# Fitting a minibinder to a MaoC domain dehydratase

How can a small helical protein hold on to a surface that mixes oily side chains, exposed backbone and charged groups? Nonpolar atoms favor burial, but only where shapes match, and polar atoms that give up water need new partners. That is the problem posed by this site on a MaoC domain protein dehydratase from Alphaproteobacteria.

Target sequence: MAGREGPQEIGRFTFTQEEIARFAGAFDPQPFHVDAAAAAASPFGGLVASGWHTACVWMGLFVRANGAVDGLPADHPAVLSPVGVGFGMSDLKWLAPVRAGDTLTFFTEVLEARPSGSRPGWTIFHRRNSARREDGTEVLTFELKHMAPDGPL

Starting binder, 73 residues: MLEDLSDEELRKLAFLYRAQRGKNVFGDSVLGGMSVEEYYQSMNTSSLMQKMMLATWSREELIERIEYLKARS

Predicted complex (target, then binder):
């Protein structure tokens, strides 16, 4: 399946000033993520979202794309936590700032899918994931390896 | 009744329902022997990443997920 269809859109998300500050206040409280005056004085020239905020939006969209339709809590990728994928995230890059008012479109692309040798009935996936602003600028890229069962049990 | 909960209460409830059923990529429980409340209170990477993810969800998304998981429990 890998490479046949290219990147698949998994959803969109609009970042508001209030959501940017709220997320960062809880999880990444750097001045340029939480305080508009401090952000204006920073090299960013204004409030920017935490990179972790953008990555977690991707994760939520990925989880909901499968779980909301099928409710596969036990053996499906939609119930896996980011740290529970076991094989890790690599090449994580935050390529451009995300600002209040930006709408990002999020993607996943299967680069490789192969049967697990250690866990029969499971497939190992290698994915390239990304997010883009409306003007086409990539703001986030990373790769992910994870496993999922081949089909219904 | 879910509409009466605060955003924080909804996030915690969604977290608890997901954690009760959660599996890692090897099929093992994400709880690792902890109770769901112990896992919620832990600061390990897995529990923190789930909290961060759920913080990006709307009230409607949280309520829908909670109701879905309740119906399957």
């Amino acid at each position: 399946m890998a490479g046949r269809e290219g990147p698949q859109e998994i959803g969109r998300f609009t970042f508001t000033q209030e959501e940017i500050a709220r997320f960062a206040g809880a999880f990444d409280p750097q001045p340029f993520h939480v305080d508009a005056a401090a952000a204006a004085a920073s090299p960013f020239g204004g409030l920017v979202a935490s990179g972790w905020h953008t990555a977690c939006v991707w994760m939520g969209l990925f989880v909901r794309a499968n779980g909301a339709v099928d409710g596969l809590p036990a053996d499906h990728p939609a119930v896996l936590s980011p740290v529970g994928v076991g094989f890790g995230m690599s090449d994580l890059k935050w390529l451009a700032p995300v600002r209040a008012g930006d709408t990002l479109t999020f993607f996943t692309e299967v680069l490789e899918a192969r049967p697990s040798g250690s866990r029969p009935g499971w497939t190992i996936f290698h994915r390239r994931n990304s997010a883009r602003r409306e003007d086409g600028t990539e703001v986030l890229t990373f790769e992910l390896k994870h496993m999922a069962p081949d089909g219904p049990l | 009744m879910l509409e009466d909960l605060s955003d924080e209460e909804l996030r915690k409830l969604a977290f608890l329902y997901r954690a009760q059923r959660g599996k890692n990529v090897f099929g093992d429980s994400v709880l690792g022997g902890m109770s769901v409340e112990e896992y919620y209170q832990s600061m390990n990477t897995s529990s923190l990443m789930q909290k961060m993810m759920l913080a990006t969800w709307s009230r409607e998304e949280l309520i829908e997920r909670i109701e879905y998981l309740k119906a399957r429990s």

All structures and binding effects here are computed rather than measured. Each step mutates the baseline, the best design so far.

## Helices 3 and 4

What happens when Glu61 in binder helix 4 undergoes the mutation E61M? The design is predicted to bind more weakly. Methionine still lies against target Arg64 but cannot keep glutamate's salt bridge. The binder also shifts, trading its Val25 contact with target Val85 for contacts through its Phe26, so charge may not be the whole explanation.

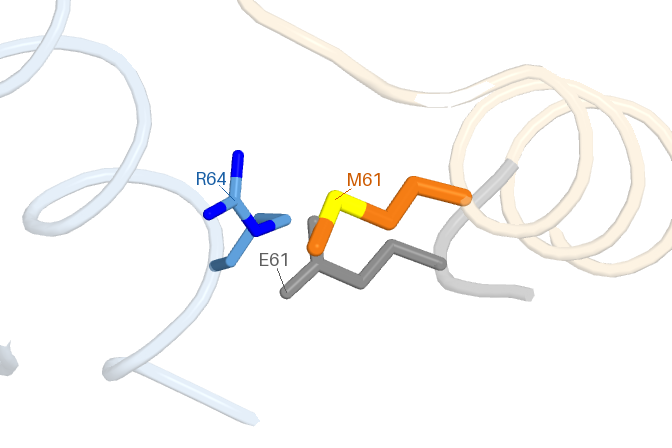
E61M beside target Arg64, with the old side chain gray, the new one orange and target residues blue. These views use one predicted model apiece and draw its polar contacts as dashes; some don't hold up in repeat predictions, and the text doesn't count them.

What does S46P do in binder helix 3? It is predicted to weaken binding greatly, leaving no reliable placement on the target. Ser46 has no lasting target contact to lose. Proline lacks a backbone NH and restricts backbone angles, so it may distort the helix.

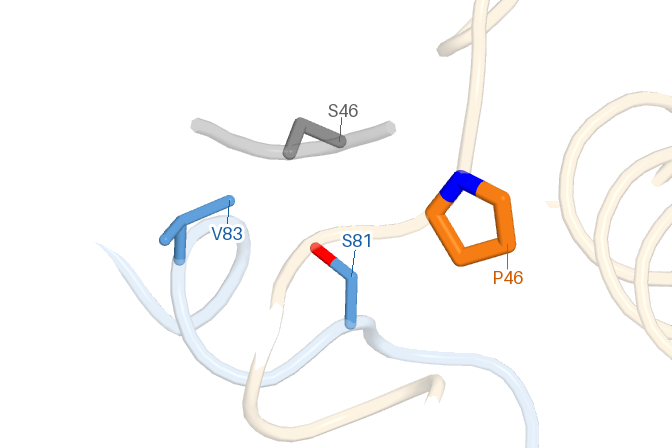
S46P laid onto the earlier pose, with target Ser81 and Val83.

How does M52V, further along that helix, fare? It is predicted to bind far more weakly, with no dependable pose. Binder Met52 nestles against target Phe23, Phe27 and Cys56. Valine is also nonpolar, but probably too short and branched to fill the same space, and it favors helices less.

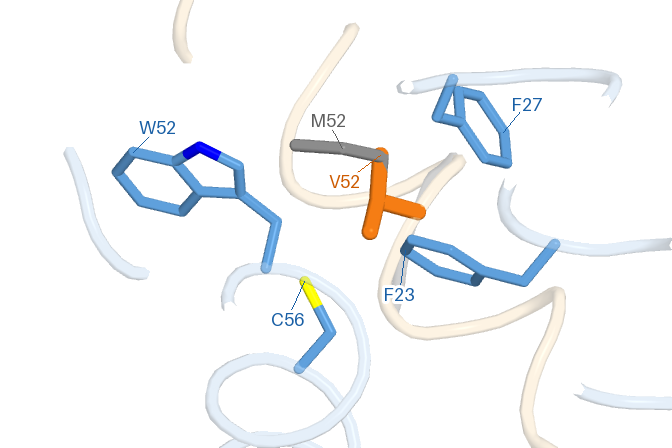
M52V laid onto the earlier pose, with target Phe23, Phe27, Trp52 and Cys56.

## Helix 1 and the helix 3 face

What follows from R18M and V25Q in binder helix 1? The pair is predicted to strengthen binding and becomes the baseline. Arg18 only grazes target Val63 and Leu80, and Met18 makes no lasting contact. Gln25 rests on target Phe87, whereas valine meets target Val85. Removing a charge near nonpolar surface may help, but neither mutation can be credited alone.

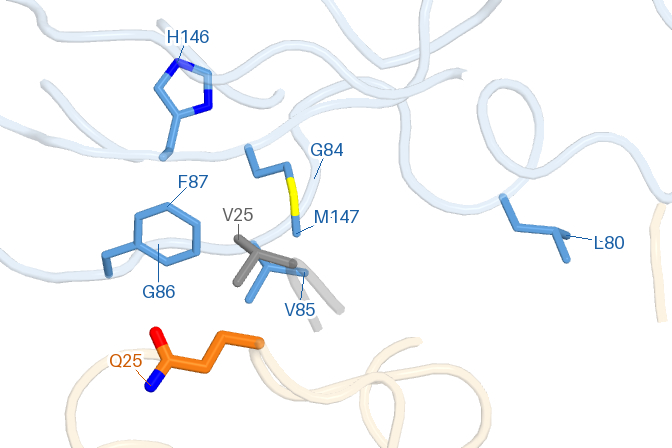
V25Q with nearby target residues, including Val85 and Phe87.

What about M52F with T56W in binder helix 3? Binding is predicted to weaken sharply, and the placement becomes uncertain. Met52 and Thr56 share target Phe23 and Cys56, with Thr56 also touching target Val57. Two large rings plausibly overcrowd this patch, though either could be responsible.

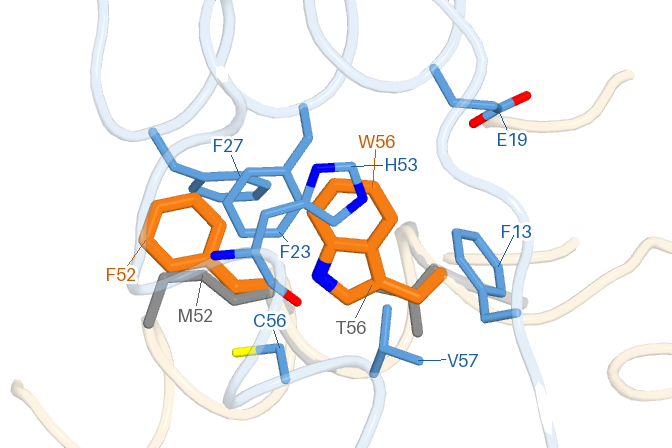
M52F and T56W laid onto the earlier pose, with target residues including Phe23, Phe27 and Cys56.

## The loop after helix 1, and helices 3 and 4

How does the binder respond to G27L in the loop and Y68H in helix 4? It is predicted to bind more weakly. Gly27 brushes target Arg119, while Leu27 settles on target Val85. Binder Tyr68 lies against target Ala68 and Val79 and hydrogen-bonds to the Val79 backbone; the shorter histidine keeps none of this. That loss may outweigh the new packing, although binder Gln25 also changes partners.

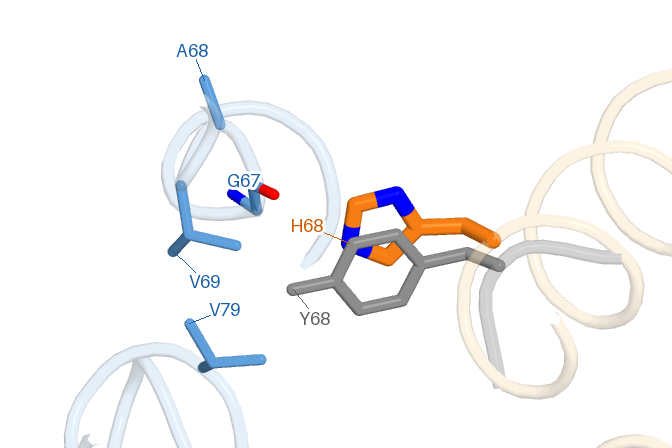
Y68H with target Gly67, Ala68, Val69 and Val79.

What do M53K in helix 3 and R65K in helix 4 bring? They are predicted to weaken binding severely, with no trustworthy pose. Binder Met53 covers target Met59, Gly60 and Val63, where lysine would risk burying a charge. Binder Arg65 hydrogen-bonds to the backbone of target Gly67, which lysine may reach less well. Their effects cannot be separated.

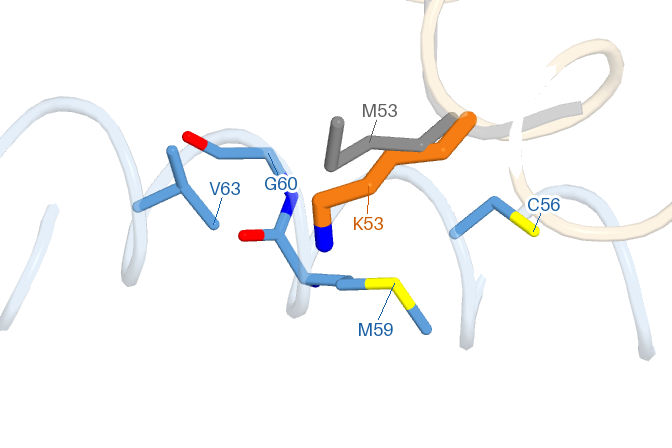
M53K laid onto the earlier pose, with target Cys56, Met59, Gly60 and Val63.

What happens with R65L and Y68M together in helix 4? The variant is predicted to bind more weakly. Leu65 loses touch with the target, Met68 only skims target Gly67, and both hydrogen bonds to the target backbone disappear. The binder shifts, bringing its Arg72 to target Leu72 and Ala74, apparently without making up the loss.

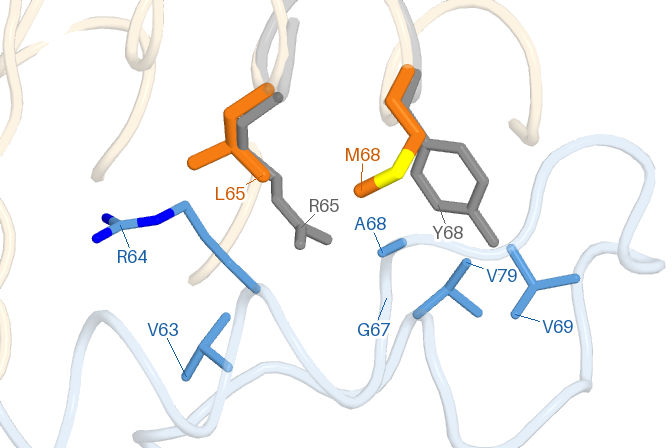
R65L and Y68M with target residues including Gly67, Ala68 and Val79.

How do L48E in helix 3 and E61D in helix 4 fare? Together they are predicted to weaken binding. Binder Asp61 preserves the salt bridge to target Arg64, but Glu48 gives up leucine's contact with target Phe27, and binder Tyr68 lets go of target Val79. A carboxylate is a poor partner for an aromatic face, making L48E a plausible but unproven cause.

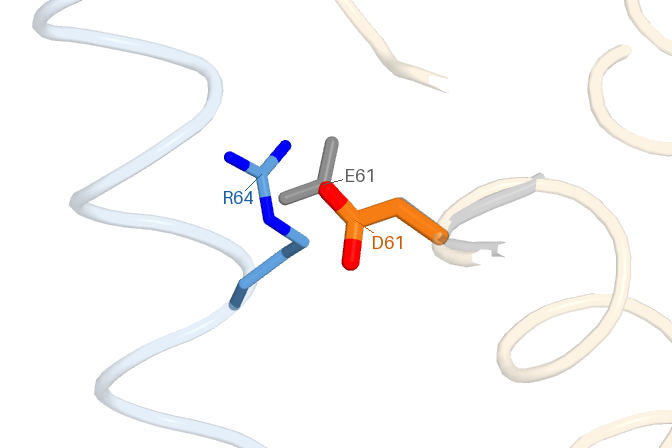
E61D beside target Arg64.

What results from G27D in the loop and T56Y in helix 3? The design is predicted to bind much more weakly and has no convincing pose. Aspartate might pair with target Arg119, but it restricts a flexible loop. Tyrosine may be too large for threonine's place against target Phe23, Cys56 and Val57. That echoes the tryptophan variant, though neither ring is tested alone.

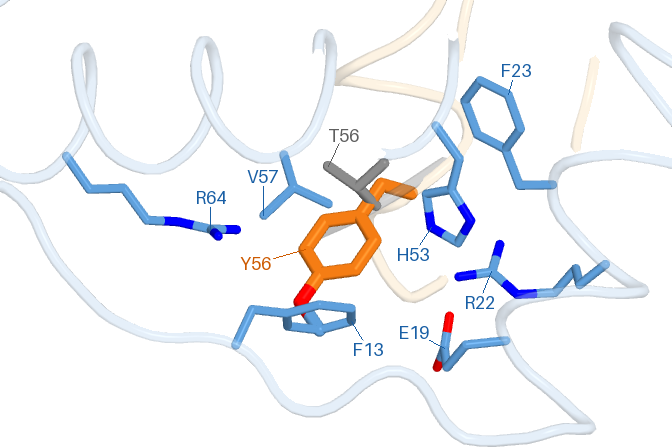
T56Y with target residues including Phe23, His53 and Val57.

## Along helix 3

What is the effect of Q50L? It is predicted to strengthen binding and joins the baseline. Neither glutamine nor leucine at this binder position touches the target consistently, so contacts do not explain the gain. Leucine may stabilize the helix or the binder's own packing.

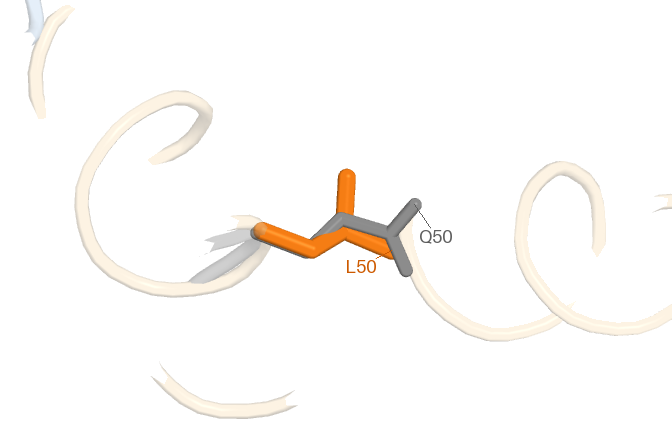
Q50L, with no target residue close enough to be drawn.

And what of M52P? Binding is predicted to become far weaker. Binder Pro52 still touches target Phe23, Phe27 and Cys56, but binder Leu48 loses target Phe27, and binder Tyr68 gains a hydrogen bond to the target Val69 backbone. Proline probably distorts the helix: keeping the same neighbors does not guarantee the same fit.

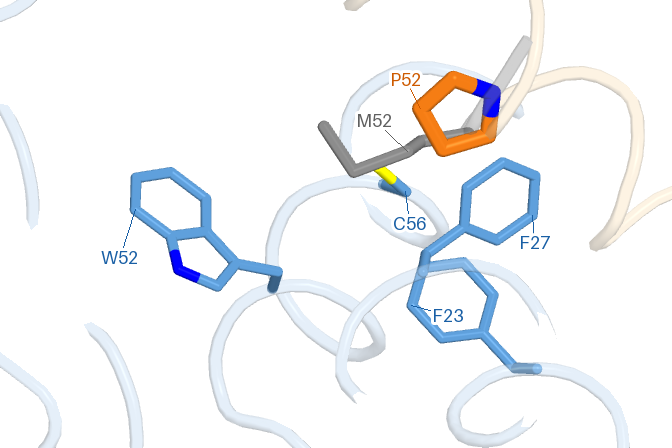
M52P with target Phe23, Phe27, Trp52 and Cys56.

## Helix 1 and the surrounding contacts

What comes of G22A and Q25V in helix 1? The design is predicted to bind more tightly and becomes the baseline. Binder Ala22 lightly touches target Ser81 and Val83, where glycine makes no lasting contact. The pose shifts, and the restored Val25 meets target Pro77, Trp122 and Leu153 instead of glutamine's partner, Phe87.

Binder Phe26, Tyr39 and Met53 gain target Trp122, Val83 and Pro82, respectively, while binder Arg65 and Tyr68 give up their hydrogen bonds to target Gly67 and Val79. A firmer helix and broader nonpolar packing may both contribute.

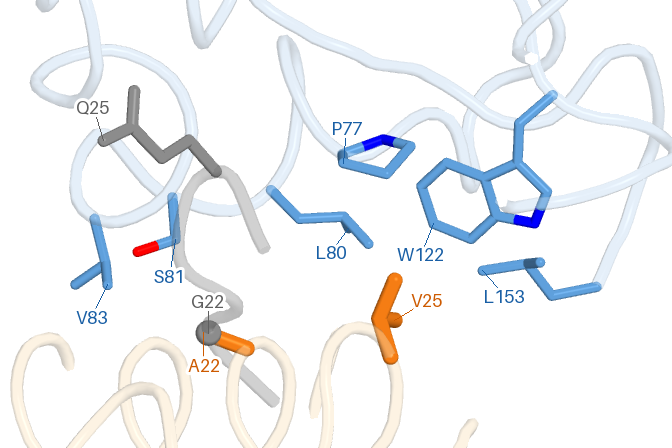
G22A and Q25V, with the old binder laid onto the new pose, near target residues including Pro77, Val83 and Trp122.

How does M52Q fare in this setting? It is predicted to weaken binding greatly, leaving the pose unresolved. Binder Met52 now touches target Trp52 as well as Phe23, Phe27 and Cys56. Glutamine has similar reach, but its amide probably lacks hydrogen-bond partners there.

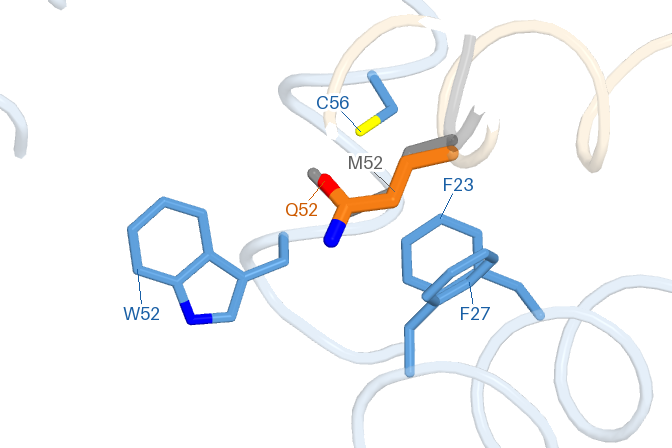
M52Q with target Phe23, Phe27, Trp52 and Cys56.

## The charges of helix 4

What do E61Q and R72M change? Predicted binding stays about the same, and the baseline stands. Binder Gln61 remains against target Arg64 without a salt bridge, and Met72 loses arginine's salt bridge to target Asp75. These ion pairs may add little because water competes for the charges.

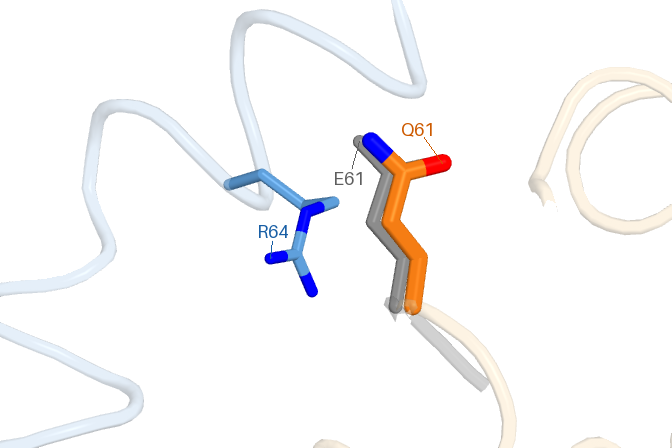
E61Q beside target Arg64.

And E61W alone? It is predicted to bind about as tightly, so it is not adopted. Tryptophan lies against target Leu61 and Arg64, and binder Trp57 gains a hydrogen bond to the target Gly60 backbone. These additions may offset the lost salt bridge.

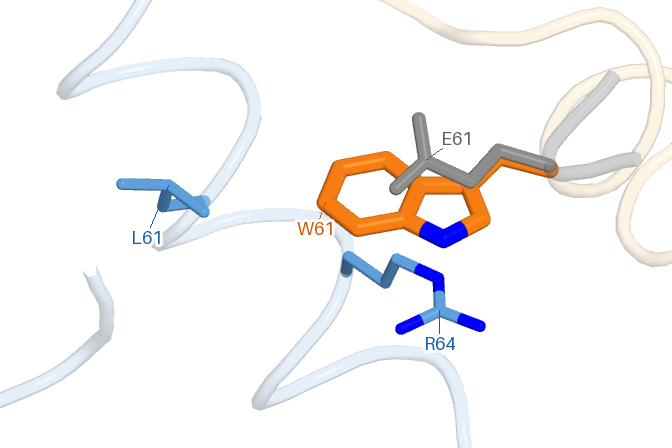
E61W with target Leu61 and Arg64.

## What this target wants

The best design carries R18M, G22A and Q50L, with valine restored at position 25. Its interface is confidently modelled, and it is predicted to bind far more tightly than the start.

Final sequence: MLEDLSDEELRKLAFLYMAQRAKNVFGDSVLGGMSVEEYYQSMNTSSLMLKMMLATWSREELIERIEYLKARS

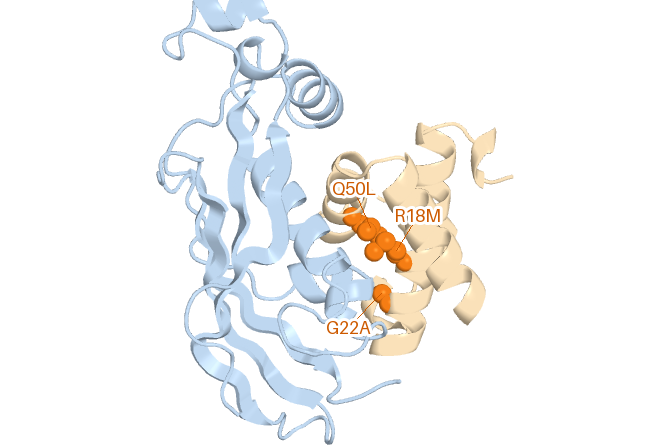
The final complex, with the target pale blue, the binder pale orange and side chains that differ from the start as orange spheres.

The predictions favor a largely nonpolar face on binder helix 3. Met52 has the clearest support, apparently offering the flexible, oily, helix-compatible side chain that suits target Phe23, Phe27, Trp52 and Cys56. Paired mutations suggest keeping binder Leu48 and Met53 nonpolar and Thr56 small. Leucine is favored at binder position 50, which meets target Pro82 in the final pose.

On the flanks, the models favor binder Val25 and Phe26 against target Pro77 and Trp122. They also favor Arg65 and Tyr68, which end up hydrogen-bonding to the backbone of target Val63 and Val79, and of Ala74 and Asp75, respectively. Binder position 61 tolerates glutamine or tryptophan in the final pose, despite methionine's earlier setback.

The predictions argue against proline at binder positions 46 and 52, valine or glutamine at 52 and, less certainly, large rings at 56 or charges on the nonpolar face.